# Tuning a nanobody against an archaeal transporter ATPase

The target is the ATP-binding protein of an archaeal branched-chain amino acid ABC transporter.

Target sequence: MTDRDQADATSDHPPEAEGADGVVVENVDVAYGDLQVLWDVSLEIAAEDRIVALVGPNGAGKTTLLKTISGLLRPTDGRIELFGTDSADLSPAEIVRRGFVHVPEARNLFTEMSVQENLQMGAYTTREQYQETLADVYNVFPVLEERADQAAGTLSGGEQQMLAIGRGLMARPRILALDELSVGLAPQLTERVFRKVDDISDEVTVLLTEQHVTEALELADRAFLLENGRVVAEGSGDYLLESEHIREAYLRG

Starting nanobody: QVKLEESGGGSVQTGGSLRLTCAASGRTDDIYVVGWFRQAPGKEREFVSGINLLGGMKGYADSVKGRFTISRDNAKNTVDLQMNSLKPEDTAIYYCAAIDLNSGGIVGFEISYWGQGTQVTVSS

Modelled complex:
Amino acid sequence: MTDRDQADATSDHPPEAEGADGVVVENVDVAYGDLQVLWDVSLEIAAEDRIVALVGPNGAGKTTLLKTISGLLRPTDGRIELFGTDSADLSPAEIVRRGFVHVPEARNLFTEMSVQENLQMGAYTTREQYQETLADVYNVFPVLEERADQAAGTLSGGEQQMLAIGRGLMARPRILALDELSVGLAPQLTERVFRKVDDISDEVTVLLTEQHVTEALELADRAFLLENGRVVAEGSGDYLLESEHIREAYLRG
Amino acid sequence: QVKLEESGGGSVQTGGSLRLTCAASGRTDDIYVVGWFRQAPGKEREFVSGINLLGGMKGYADSVKGRFTISRDNAKNTVDLQMNSLKPEDTAIYYCAAIDLNSGGIVGFEISYWGQGTQVTVSS
């Protein structure tokens, strides 16, 4: 066995394998010690998808699933394949390098630095690629360019959310996972952020988790409803909006 | 698995200079942002400066721009904070902090490791 053979086992040309452009979650269980949170979860995010929504109430396991895909938690059973490679063979850093970038609910902005400096801290590019990536982010979020030199803390809550998303885009993801971005935002700001997510989805596959079921389903091409750690419904956003389960549990006042 | 050690703190008169050093040891290959924070008595810990280790881009809090310079030394595997024109309000415990790709992805920006801190005292 050569060092080259061992070094290539986890990363050699993963985009060339079948399913190489997406994420496949197969029969995954996840537990924190004795407390099982995910139960036999299966879902798929394909490269052709624009927006895939994972919806459900707080405590359903949405963040746990994102952390498991990101490599921060390990399944107790089942498997996850990322871009053609089994996640068991990948560290969280390798998953990020392959293009799965998770923007958590907490923004964690450096509020005393400028908008542009916050974006710069998220860059996962060579110096040569940085300027093109920054220009792309400013095209998506022109307000960030307009306010590039001001301290991030002076932005509105909706603009700070756009900055957090923009910082994620600076990593040039293949899949951008957005974890409950609407928390703490007024309804009109939530709507603005969701319209920007729709714009982003023309360029980057978005995995969106939300407890605002109706709004997320209206945005999504495909969706999965997670309840008590289980996928209990799936389909197009439009199909799920018409389903009896969704209408009874989430759409009736 | 990563240890951060600060050095270079001490006492100095107003207008003086100090250079703080943050040395990282352990599994450092996936550290990608290093920053400096400070905490004055009775106040909250606040950001001072940061550097993205991959591209070398830097950021500074408004209160220190023009006076402090963050830099890295690849040969020594350290990140330094050169503090010039020090003022009494710069008196604080200064902490090195690092973000590890293995602890939450790039955009989470959760601090993965903290140093134990080094005291900087600026007398009038």

Residues are numbered sequentially along each chain, not by an antibody scheme. All structures and binding effects here come from computation rather than experiment.

The target site has a largely hydrophobic patch, including V96, V101, F110, M121, Y124 and A171, alongside charged R97, E117, R127 and R167. The nanobody's CDR3 loop covers much of the patch, while its CDR2 residue N52 hydrogen-bonds to the target backbone at Q120, M121 and A123. Each candidate is made from the best design so far, the template.

## 1. G59V

In CDR2, G59 only grazes target M113, E117 and M121. The G59V variant should bind far less tightly than the template.

Valine presses against target E117, Q120 and M121, but the nanobody shifts, breaking the salt bridge from its D30 to target R97. There is probably too little room for a branched side chain. The mutation is dropped.

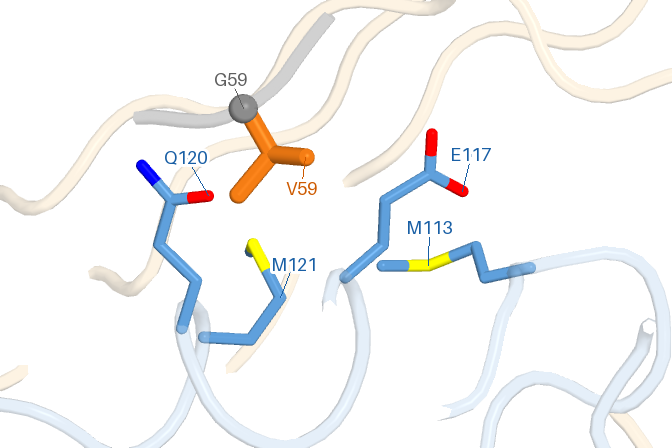
G59V by target M113, E117, Q120 and M121, with the old binder overlaid on the new pose (old residue gray, new orange, target blue). Throughout, dashed lines are the polar contacts of just the one model drawn; the text counts only contacts that most of the models share.

## 2. M57F

CDR2's M57 lies against target Q120 and Y130. M57F yields a binder predicted to grip more firmly than the template.

The ring keeps both partners and adds target A123 and R127, suggesting that a broad, rigid side chain fills this spot better than flexible methionine. This candidate becomes the template.

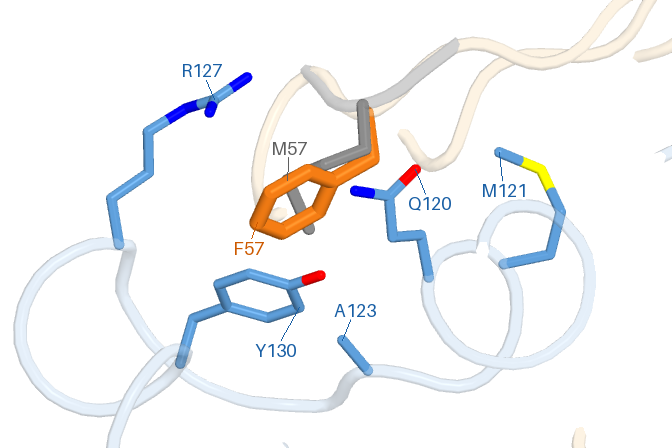
M57F among target Q120, A123, R127 and Y130.

## 3. L54Y and V107F

The binder is altered at L54, which rests on target Y124, and at V107, which meets target strand residues V101, H102 and V103. Its modelled grip tightens.

Y54 keeps target Y124 and adds T125, while F107 spans target V96, V101, G122 and A171. Larger rings plausibly cover more hydrophobic surface, though neither can take sole credit. Both are carried forward.

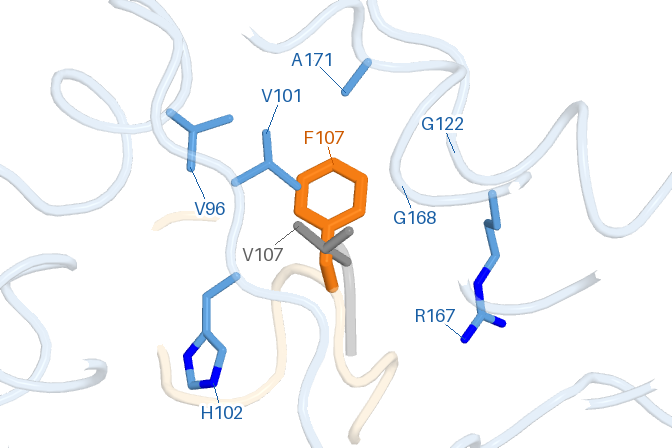
V107F with target V96, V101, H102, G122 and A171.

## 4. D30N and Y54L

In CDR1, D30 touches target A93 and pairs with R97, while CDR2's Y54 contacts target Y124 and T125. Bottom line on D30N with Y54L: much poorer predicted binding.

The salt bridge and the T125 contact both disappear. Either loss may contribute, but this candidate cannot separate them. The template stays.

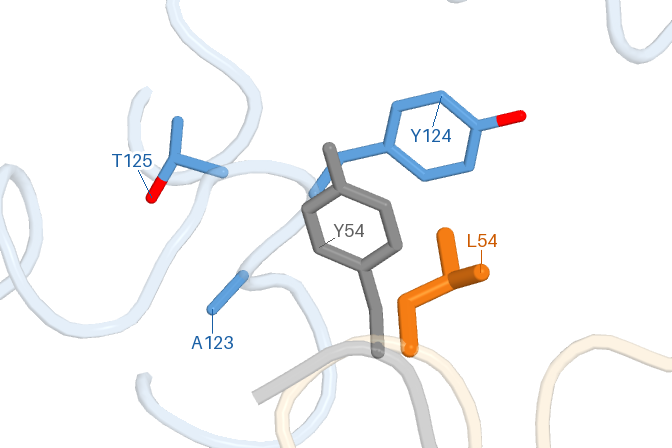
Y54L beside target A123, Y124 and T125.

## 5. N102D

CDR3's N102 hydrogen-bonds to target S91 and the backbone of A93. The N102D variant should bind less tightly than the template.

Aspartate keeps the backbone bond and touches target P92, but loses S91. A neutral amide, able to donate as well as accept hydrogen bonds, may suit this spot better. N102 is retained.

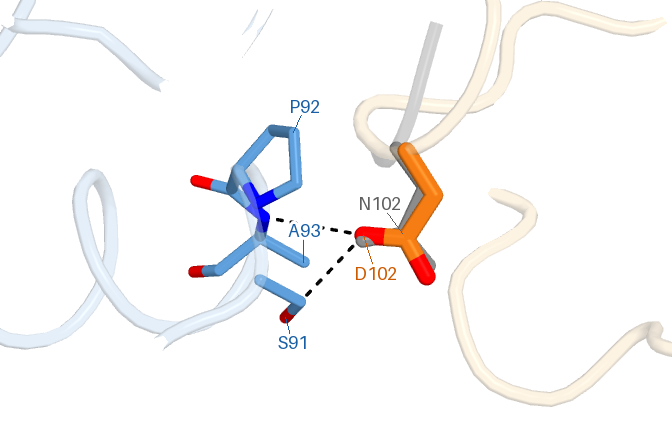
N102D next to target S91, P92 and A93.

## 6. Y32R, F57Y and N102L

Binder Y32 sits against target G122 and Y124, hydrogen-bonding to the G122 backbone. F57 contacts target Q120, A123 and Y130, and N102 bonds to target S91 and A93. Mutating all three yields a binder expected to grip far less firmly.

R32 keeps only target Y124, and L102 loses the hydrogen bonds, while Y57 retains its partners. That hints at positions 32 and 102 as the cause, without isolating either. None is kept.

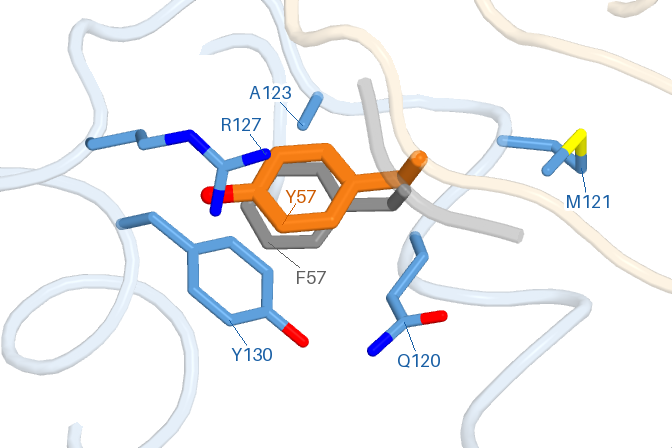
F57Y among target Q120, A123, R127 and Y130.

## 7. F57I, N102A and E110Y

This candidate alters the same F57 and N102, along with binder E110, which only brushes target N108. Its predicted grip loosens sharply.

I57 no longer reaches target A123, A102 has no side-chain hydrogen bonds to offer, and Y110 makes little contact. Lost packing and polar anchoring probably add up, and the template stands.

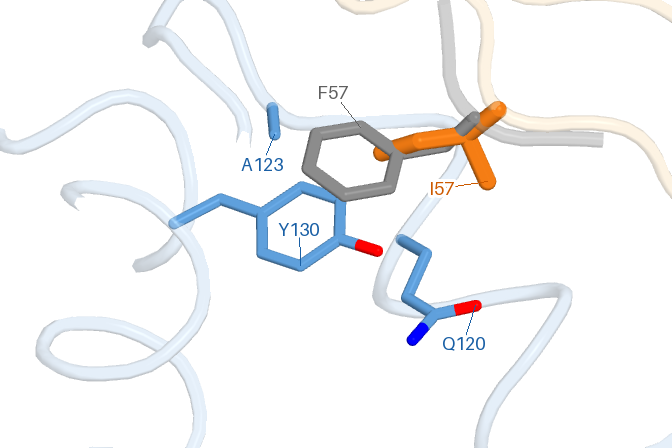
F57I with target Q120, A123 and Y130.

## 8. G55L

CDR2's G55 has no lasting contact with the target in this template. Bottom line on G55L: predicted binding is essentially unaffected.

Leucine meets target T125 and R127, and its backbone hydrogen-bonds to R127. These added contacts bring no evident benefit, so glycine stays.

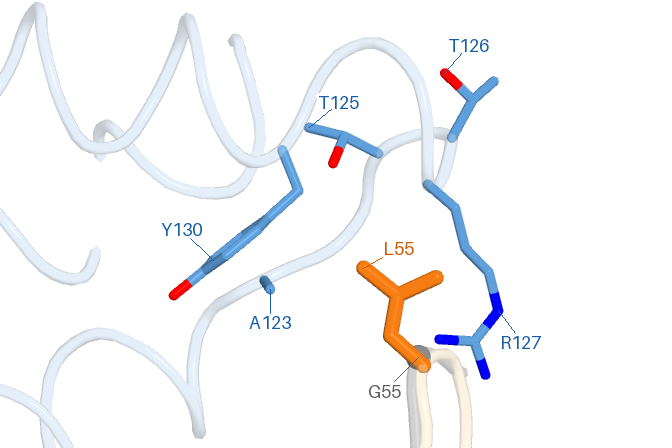
G55L near target T125, T126 and R127.

## 9. G108T and F109D

Binder G108 hydrogen-bonds through its backbone to target N108, and F109 nestles against target F110, M121 and R167. The G108T and F109D variant should bind far less tightly than the template.

Both new residues merely skim target N108. Putting a charge where a ring covered hydrophobic surface is probably costly, even with an arginine nearby, and threonine may also distort the loop. Both are discarded.

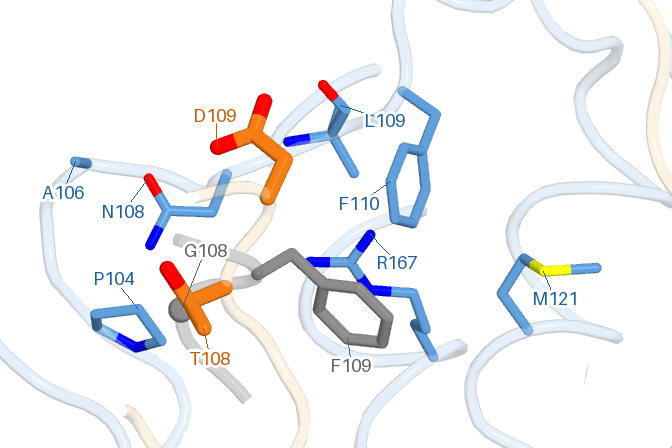
G108T and F109D with target N108, F110, M121 and R167.

## 10. S103N and F107L

Binder S103 grazes target L72, while F107 contacts target V96, V101, G122 and A171. S103N with F107L yields a binder predicted to grip about as firmly as the template.

N103 has no steady partner and L107 keeps only target V101. Binder F109 picks up target G122, which may compensate. The template is unchanged.

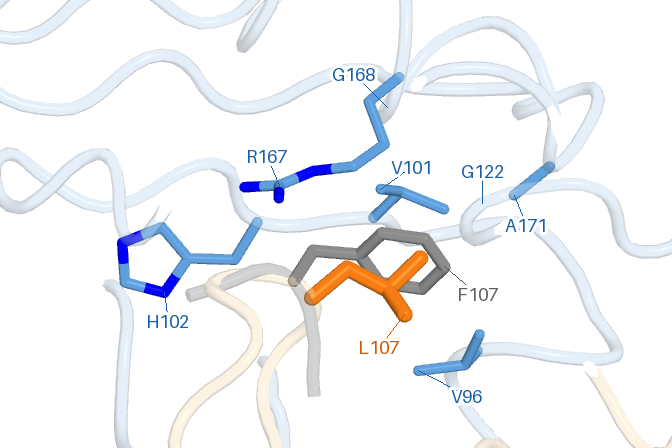
F107L among target V96, V101, G122 and A171.

## 11. D30G, Y32F and I106G

The binder is altered at D30, which contacts target A93 and R97; at Y32, on target G122 and Y124; and at I106, on target P92 and V96. Its computed grip tightens.

The R97 salt bridge, the tyrosine's hydrogen bond and the isoleucine's packing all vanish, though F32 keeps its ring contacts. Meanwhile, binder L101 gains target V96 and F107 gains target G168. Glycine may let CDR3 settle more comfortably, but the contacts do not clearly explain the gain. All three mutations enter the template.

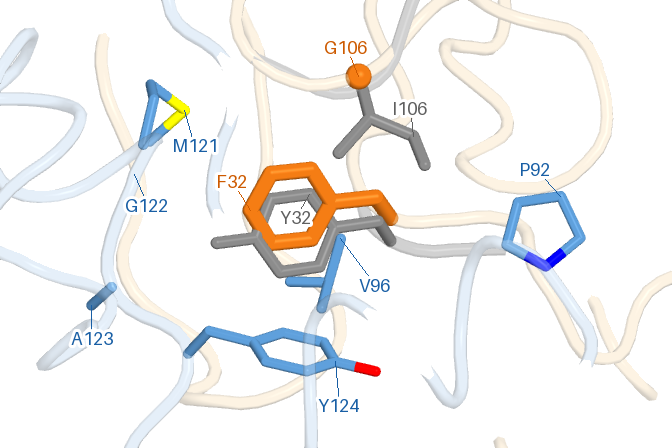
Y32F and I106G with target P92, V96, G122 and Y124.

## 12. Y54G

Binder Y54 now leans on target Y124 alone. Bottom line on Y54G: little change in predicted binding.

Glycine gives up that contact, and binder N52 loses its bond to the target Q120 backbone. The ring seems dispensable in this template, though with no gain from removing it, Y54 stays.

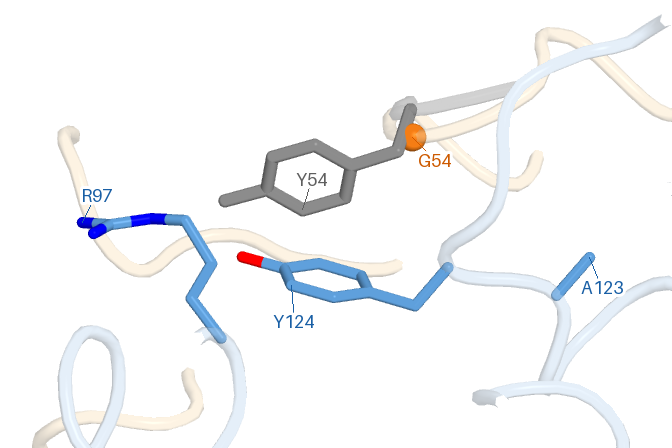
Y54G near target R97, A123 and Y124.

## 13. G30E

Binder G30 makes only glancing contact with target A93. The G30E variant should bind about as well as the template.

Glutamate rests on A93 and restores a salt bridge to target R97. The pairing may only just repay the cost of stripping water from the charges. G30 remains.

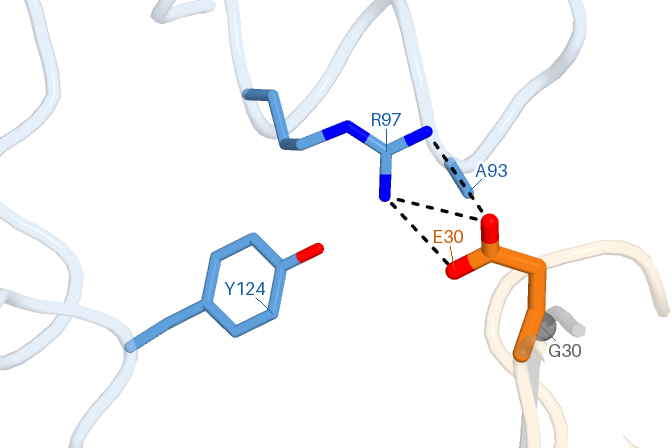
G30E beside target A93, R97 and Y124.

## 14. G59T and S103N

Binder G59 lightly touches target M113, E117 and M121, as S103 does target L72. G59T with S103N yields a binder expected to grip less firmly.

N103 still only brushes L72. T59 contacts target M113 and hydrogen-bonds to E117, but binder K65 loses its salt bridge to E117 and binder F47 leaves target F110. As with valine, crowding at position 59 is the likely problem. Neither mutation is kept.

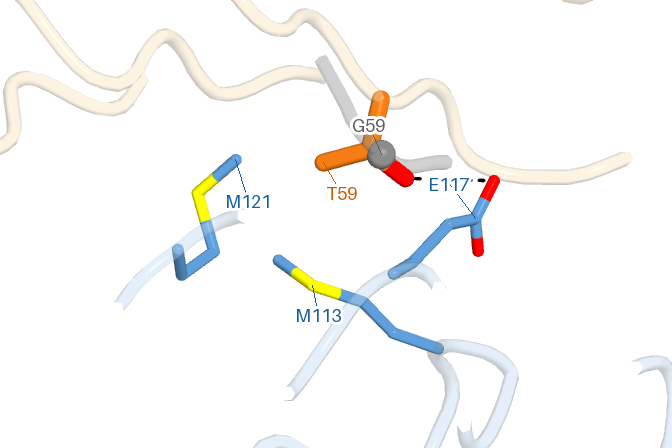
G59T against target M113, E117 and M121.

## 15. L101V and F109I

The binder is altered at L101, which covers target A93, V96 and Y124, and at F109, which meets target F110, M121 and R167. Its modelled grip loosens.

The valine touches target P92 and A93 but loses V96 and Y124, and the isoleucine loses target M121. Both side chains may be too short to bridge their patches, and the template stands.

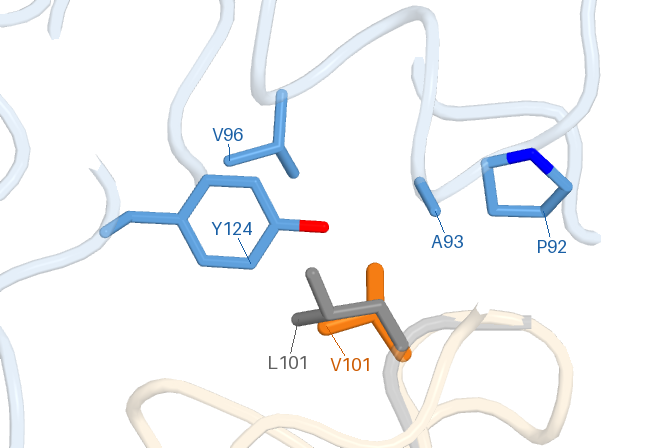
L101V with target P92, A93, V96 and Y124.

## The final design

Candidate 11 is the best overall, predicted to bind far better than the start. It carries D30G, Y32F, L54Y, M57F, I106G and V107F.

Final sequence: QVKLEESGGGSVQTGGSLRLTCAASGRTDGIFVVGWFRQAPGKEREFVSGINLYGGFKGYADSVKGRFTISRDNAKNTVDLQMNSLKPEDTAIYYCAAIDLNSGGGFGFEISYWGQGTQVTVSS

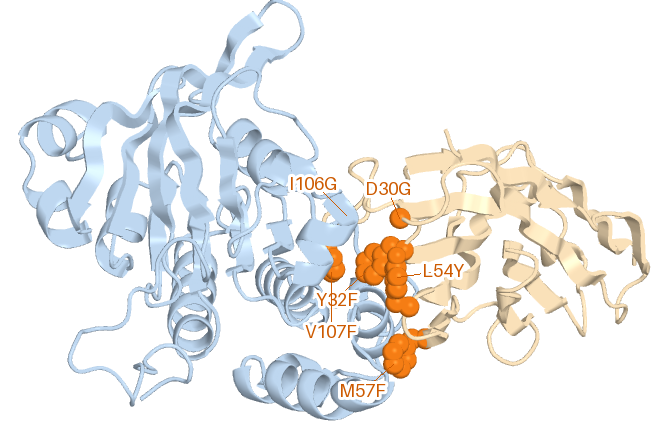
The final complex, with the target pale blue, the binder pale orange and side chains that differ from the start as orange spheres.

## What this target wants

The predictions favor broad hydrophobic contact held in place by hydrogen bonds. Phenylalanine at binder position 57, against target Q120, A123, R127 and Y130, is the only gain traced to a single mutation. Combined mutations support an aromatic ring at 109 over target F110 and M121, another at 32 beside target Y124, and leucine at 101. Position 107 suits a sizeable hydrophobe, either phenylalanine or leucine.

For polar anchoring, the models favor asparagine at binder position 102. The final design also keeps the binder's N52 hydrogen bonds, the backbone bond from G108 to target N108, and the framework contacts of F47 and K65, though none was tested alone.

The predictions argue against branched side chains at binder position 59, aspartate at 102, and shrinking or charging the hydrophobes at 101 and 109. They show little reward for bulk at 54 or 55 by itself, or for restoring the salt bridge to target R97.